User: What is the target?

Expert: A DUF4364 family protein from a Thermoplasmatales archaeon, possibly just one domain of it.

User: Here is the target sequence: MGVKLINSRRSELEILADILSKSVDGAKKTEILYQVNLSYIQLRNYLSFLIDKGLIEKETDREGKTLYRTSEKGSELLEKLNEVISLLD

And the starting nanobody: QVQLVESGGGLVQAGGSLRLSCAASRRPPGVAVTAWFRQAPGKEREFVAKIQWLGGTTTYGDSVKGRFTISRDNAEYLVYLQMDSLKPEDTAVYYCAANLLVRPGNRPSDFDYWGQGTQVTVSS

Co-folded model of the target and the binder:
Amino acid sequence: MGVKLINSRRSELEILADILSKSVDGAKKTEILYQVNLSYIQLRNYLSFLIDKGLIEKETDREGKTLYRTSEKGSELLEKLNEVISLLD
Amino acid sequence: QVQLVESGGGLVQAGGSLRLSCAASRRPPGVAVTAWFRQAPGKEREFVAKIQWLGGTTTYGDSVKGRFTISRDNAEYLVYLQMDSLKPEDTAVYYCAANLLVRPGNRPSDFDYWGQGTQVTVSS
Repeated sequence: MGVKLINSRRSELEILADILSKSVDGAKKTEILYQVNLSYIQLRNYLSFLIDKGLIEKETDREGKTLYRTSEKGSELLEKLNEVISLLD
Repeated sequence: QVQLVESGGGLVQAGGSLRLSCAASRRPPGVAVTAWFRQAPGKEREFVAKIQWLGGTTTYGDSVKGRFTISRDNAEYLVYLQMDSLKPEDTAVYYCAANLLVRPGNRPSDFDYWGQGTQVTVSS
């Protein structure tokens, strides 16, 4: 995110927003891992949470590969997080 | 799936003005930040300006500050770059770039979506 809250570490909300933004067009797990700079364990935990809350959906492309795509609910959350960030600038 | 299309480039004499436009696709989630970069032949892409859609916060590169103005039209989903007092050194391909999330930084690697570019040529 463009703003760090109180400390220098990324907040969980910043990480969720980053995953949502990178997954709008559908993303492979490895693309999210690299682009969001997560460990495998972090990614597993965040994706499980996002899927459980209906913020990301799993789908299969024409080649049979799993893609993770930001849902309509996930897009709404991302827009609200940007609203929060804009107030902290 | 975010698509960005630049327009308004062309040939102009030094001291003149041009206005570039960047159109973004109109689908959720909306673009959070739009930026302009430029690339002259043989050089790396240079940050020109950016605007946050919410609140309208703007940032400018040092080489264009005071001469260029970035603005937005929320209704038409357009971002403009007004370029005044143009110099031959402003000659470049100008690119629109965007993110769906506000991020720090003004490097090309900080932006996820890119247009195809529009040529601006400033003659002496």

Where does it sit?

Expert: On helical stretches around target residues A17 to V24 and S75 to I85, plus the loop residues D25 and D89. Several acidic side chains surround the nonpolar A17, V24, L78 and I85. Numbering is sequential along each chain, rather than an antibody scheme. Every structure and binding outcome here is computed, not measured.

User: Can you tell me whether L54V improves or worsens binding?

Expert: Neither; the prediction is neutral. In CDR2, leucine rests against target N82 and E83, while the shorter valine rests against E83 and S86. The trade looks even, and the starting design remains the baseline.

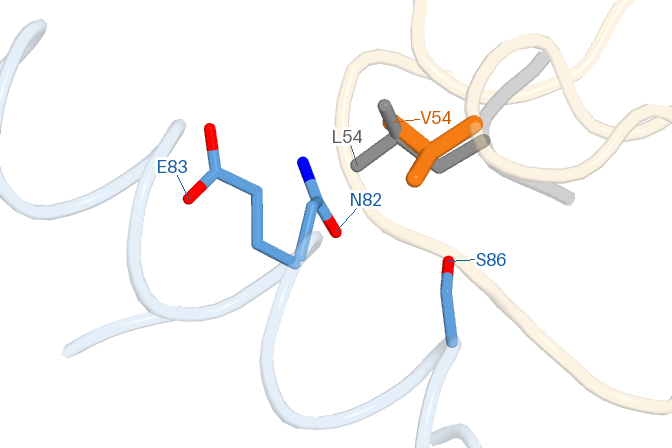
L54V beside target N82, E83 and S86, with the old side chain gray, the new one orange and target residues blue. Throughout, dashed lines are the polar contacts of just the one model drawn; the text follows the consensus of the predictions, so the two can differ.

User: Give a verdict on P28N: tighter, looser, or the same?

Expert: About the same, as modelled. Either residue at this CDR1 position only grazes the target near E79. Binder R26 gains contact with target V24 and a salt bridge to D25, while binder R103 and Y113 lose hydrogen bonds to S21 and D25. These may cancel, and the baseline stays.

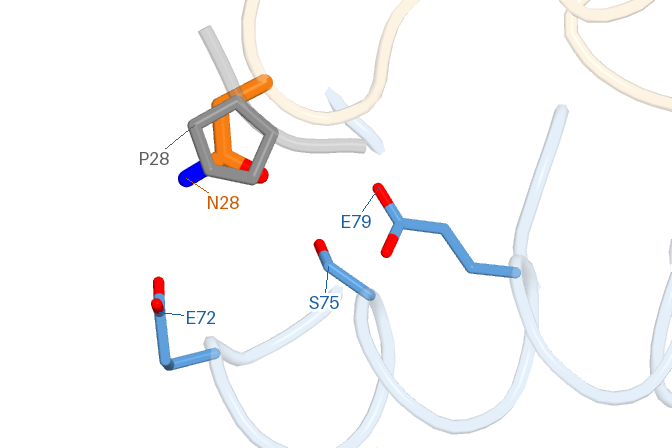
P28N with target E72, S75 and E79.

User: In what direction, if any, would G30E+L54Y+V102T move binding?

Expert: Downward, in the prediction. E30 keeps its backbone hydrogen bond to target E79 but brings two negative charges together. In CDR3, the more polar T102 loses valine's packing on target I85 and its backbone bond to G2. Y54 keeps leucine's partners. The charge and the lost contacts are plausible causes, but neither is isolated.

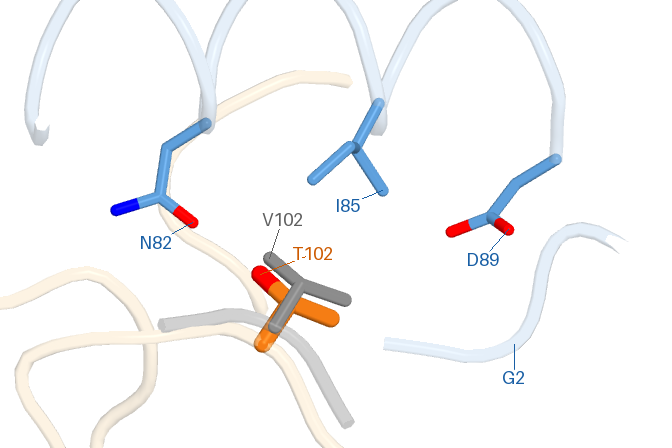
V102T with target G2, N82, I85 and D89.

User: Tell me whether L100V affects binding.

Expert: It seems to: predicted binding weakens. This CDR3 residue keeps its backbone bond to target N82, but its side chain leaves V24 for S21 and L78. Leucine's longer reach to V24 may matter, though neighbouring contacts shift too.

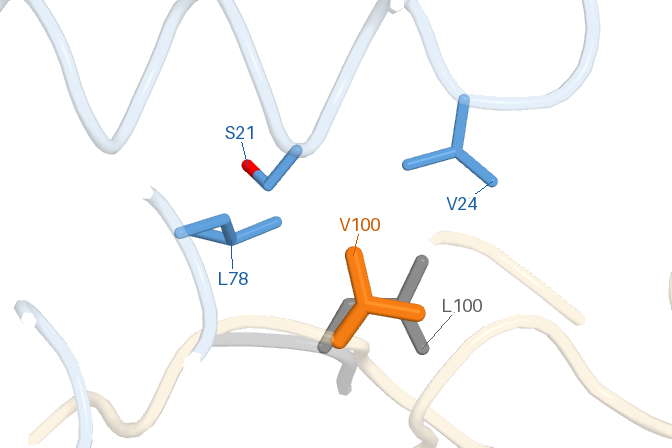
L100V with target S21, V24 and L78.

User: Any binding benefit from L101F?

Expert: Yes, a predicted benefit, and this mutant becomes the baseline. Leucine in CDR3 touches target M1, A17, D18 and L78; phenylalanine lies against E14, A17 and D18. Its flat ring may cover that helix surface better, despite binder R103 losing its hydrogen bond to S21 and P104 its contact with G2.

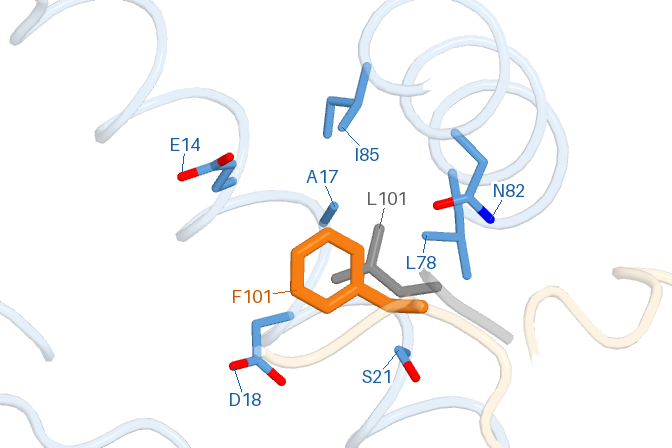
L101F with target E14, A17, D18, S21, L78, N82 and I85.

User: Does P29S leave binding intact?

Expert: No, predicted binding falls sharply. In CDR1, proline nestles against target V24, S75, L78 and E79. Serine offers neither its nonpolar ring nor its backbone rigidity, but this mutant has no reliable pose from which to read new contacts.

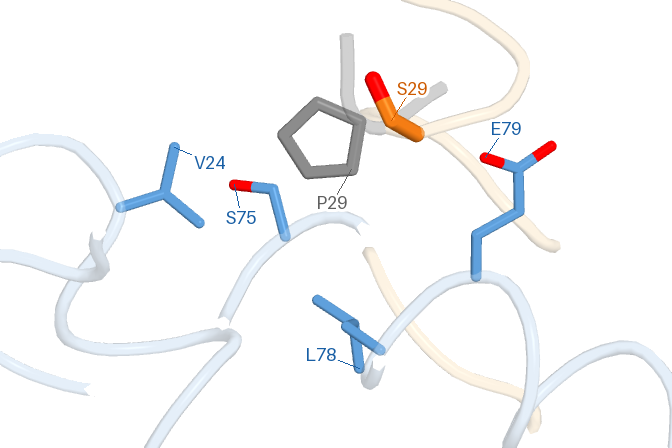
P29S with target V24, S75, L78 and E79.

User: Does F101H improve or worsen binding?

Expert: It worsens it greatly, by prediction. Histidine still meets target A17 and D18, but exchanges E14 for S21. Since both leucine and phenylalanine fare better, the position probably needs hydrophobic surface more than just a ring.

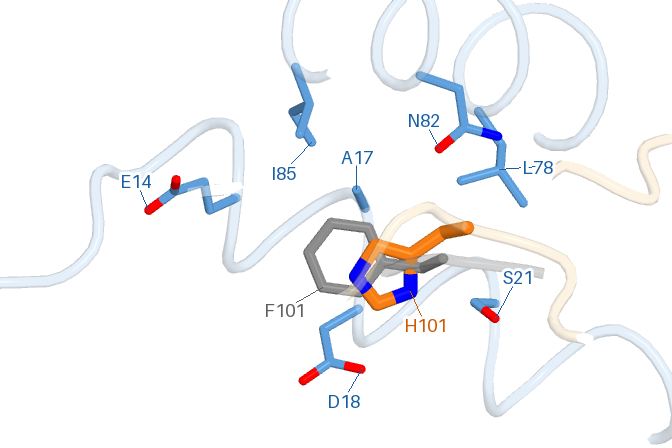
F101H with target E14, A17, D18, S21, L78, N82 and I85.

User: Your verdict on P29M: tighter, looser, or the same?

Expert: Much looser, as computed, with no trustworthy pose. Methionine is nonpolar but long and flexible, so hydrophobicity alone apparently cannot replace proline against target V24 and L78.

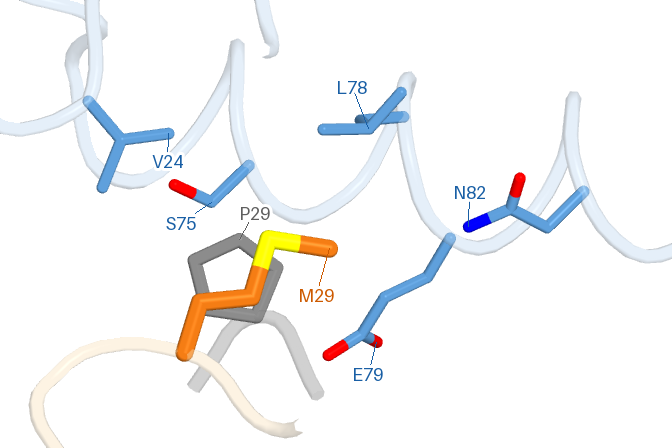
P29M with target V24, S75, L78, E79 and N82.

User: Which way, if any, would P28T+V31P+Q52R move binding?

Expert: Steeply downward, in the model, and the contacts don't explain it. T28 skims target E79 as proline does, and position 31 has no stable contact either way. In CDR2, R52 even turns a marginal contact with target D89 into a salt bridge. Moving a proline within CDR1 might distort the loop, but that is conjecture.

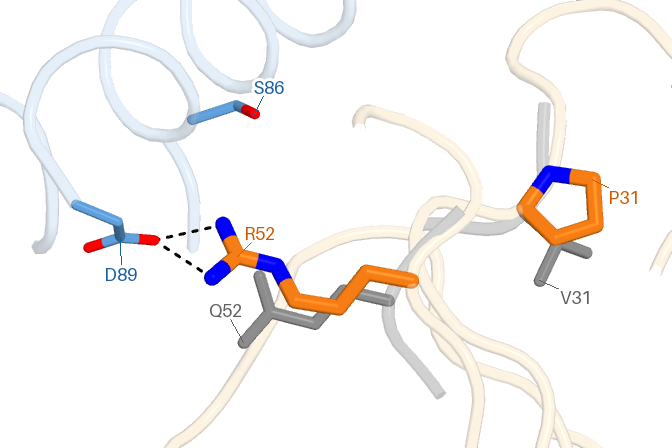
Q52R and V31P with target S86 and D89.

User: Tell me whether R103Y affects binding.

Expert: It appears to: modelled binding weakens. This CDR3 arginine forms a salt bridge with target D18. Tyrosine instead lies against G2, V3, I85 and D89, hydrogen bonding to D89 and the I85 backbone. Those contacts apparently don't make up for losing a positive charge on this acidic surface.

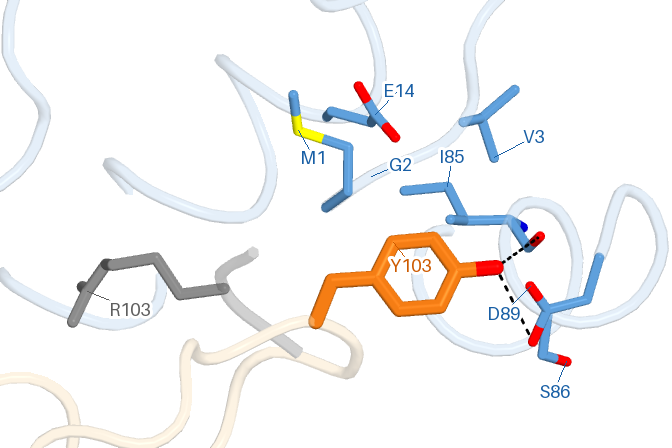
R103Y with target M1, G2, V3, E14, I85, S86 and D89.

User: Any benefit from P29W?

Expert: None; it is a large predicted liability. Tryptophan only brushes target S75 and E79, giving up V24 and L78, and binder G30 loses its backbone bond to E79. With small, flexible and bulky replacements all faring poorly, proline's particular shape seems to matter.

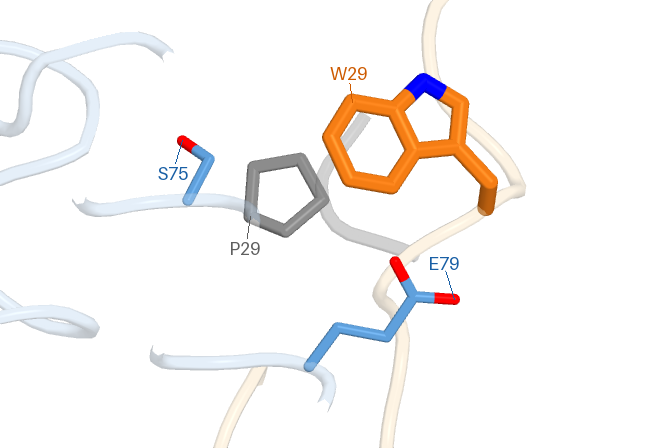
P29W with target S75 and E79, the old binder laid onto the new pose.

User: Does Q52K leave binding intact?

Expert: Yes, and it improves it in the prediction. Glutamine hardly reaches target D89, whereas lysine forms a salt bridge with it, a likely source of the gain. Binder R103 also settles against D18. The baseline is now Q52K+L101F.

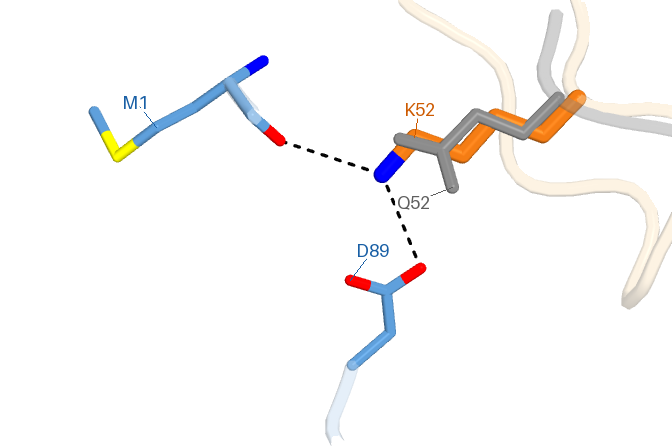
Q52K with target M1 and D89.

User: On this baseline, does L54V improve or worsen binding?

Expert: It worsens predicted binding. Leucine here spans target N82, E83 and S86, while valine keeps only S86, adding a backbone hydrogen bond to it. Valine retains E83 in the neutral mutant of the starting design, so its effect seems to depend on its surroundings.

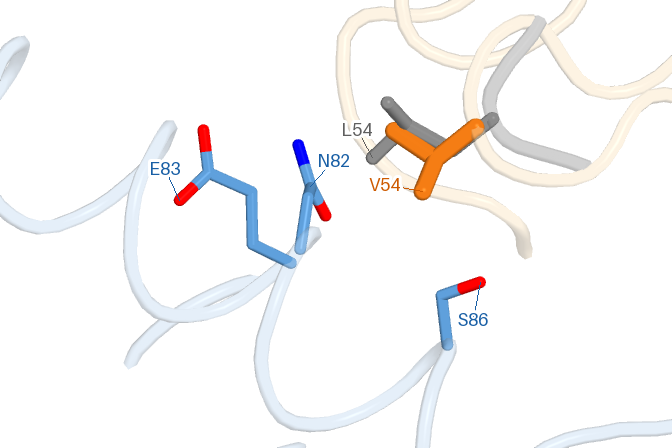
L54V with target N82, E83 and S86.

User: And K52R+L54V+P104A: tighter, looser, or the same?

Expert: Tighter, as predicted, making this the baseline. R52 keeps the salt bridge to target D89 and also packs against it. V54 touches E83 and S86 but not N82. In CDR3, A104 gives up proline's contacts with target M1 and G2. Binder V102 gains packing on N82 and I85 and a backbone bond to N82, while R103 leaves D18. Removing proline may let CDR3 reseat, but no single mutation can take the credit.

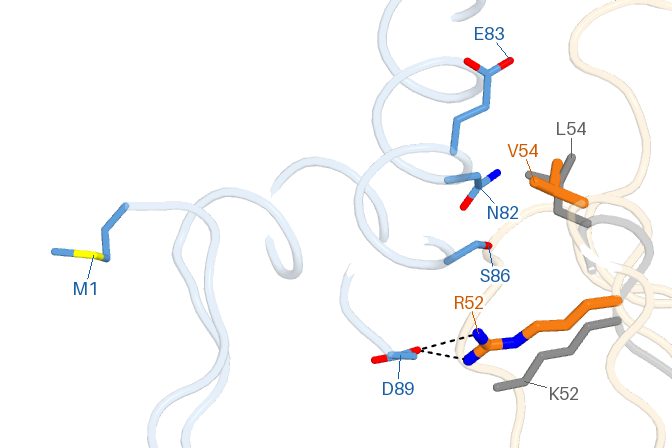
L54V and K52R with target M1, N82, E83, S86 and D89.

User: In what direction, if any, would R52N+L100N+F101Y move binding?

Expert: Far downward, by prediction. N52 loses target D89, N100 loses V24, and Y101 loses E14 and I85. Binder P29 also comes away from S75, L78 and E79. A new hydrogen bond from binder N99 to S21 seems poor compensation, though the blame cannot be divided.

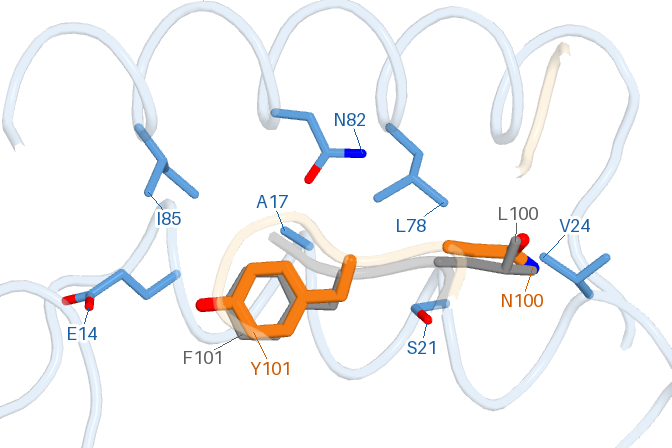
F101Y and L100N with target E14, A17, S21, V24, L78, N82 and I85.

User: Tell me whether V102W affects binding.

Expert: It seems to: computed binding weakens greatly. Tryptophan keeps the backbone bond to target N82 and contact with I85, but no longer packs against N82, and binder R103 loses I85. These changes are modest for such a drop; the ring may simply be too bulky.

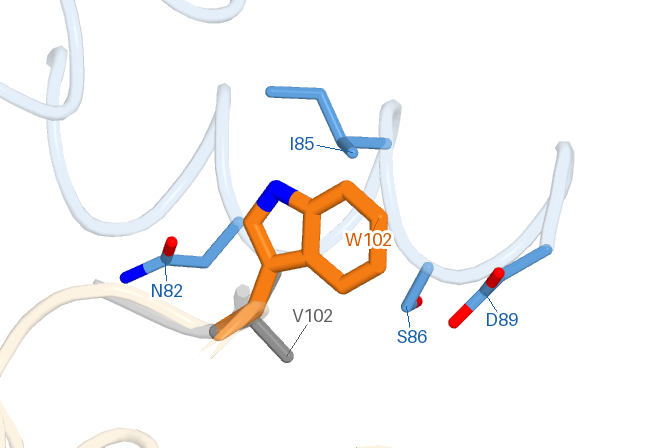
V102W with target N82, I85, S86 and D89.

User: Any benefit from Y113D?

Expert: None; the predicted cost is severe. This CDR3 tyrosine lies against target D25 and hydrogen bonds to it. Aspartate removes the ring and would put a negative charge near another, though no dependable pose emerges to confirm that.

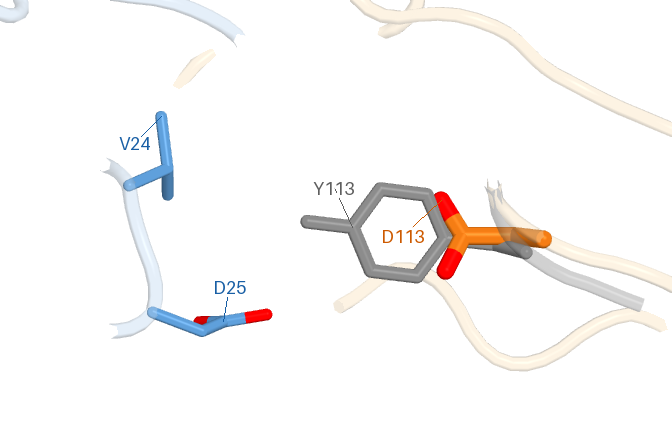
Y113D with target V24 and D25.

User: Does P28V+L100R+F101S leave binding intact?

Expert: No, predicted binding is badly impaired, and the pose is uncertain. P28 only grazes the target, but L100 covers target S21 and V24, and F101 covers E14, A17, D18 and I85. Replacing both hydrophobic side chains with charged or polar ones is a likely, though unisolated, cause.

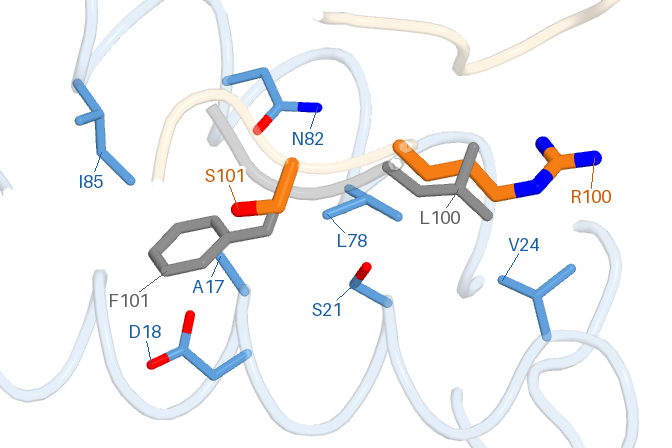
L100R and F101S with target A17, D18, S21, V24, L78, N82 and I85.

User: Which design comes out best?

Expert: Q52R+L54V+L101F+P104A, which has a confidently modelled interface and is predicted to bind far better than the start.

Its sequence is: QVQLVESGGGLVQAGGSLRLSCAASRRPPGVAVTAWFRQAPGKEREFVAKIRWVGGTTTYGDSVKGRFTISRDNAEYLVYLQMDSLKPEDTAVYYCAANLFVRAGNRPSDFDYWGQGTQVTVSS

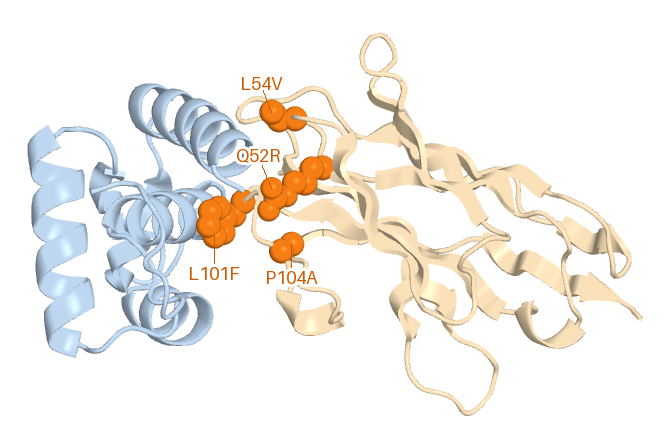
The whole final complex, target pale blue and binder pale orange, with side chains that differ from the start as orange spheres.

User: So what does this target want from a binder?

Expert: The predictions favor well-fitted hydrophobic side chains in the middle: proline at binder position 29 against target V24 and L78, leucine at 100 reaching V24, phenylalanine at 101 over A17, and a compact valine at 102 on I85. Backbone hydrogen bonds from binder G30 to E79, and from 100 and 102 to N82, accompany that packing.

Around it, they favor complementary partners: lysine or arginine at 52 for target D89, arginine at 103, which pairs with target E14 and D89 in the best design, and tyrosine at 113 for D25. Binder D112 pairs with target K22, though no mutant tests it. Position 28 tolerates asparagine, and the choice at 54 depends on context.

They disfavor replacing P29, shortening L100, putting a polar residue at 101 or a bulky one at 102, removing the charge at 103, and bringing an acidic side chain close to the target's own.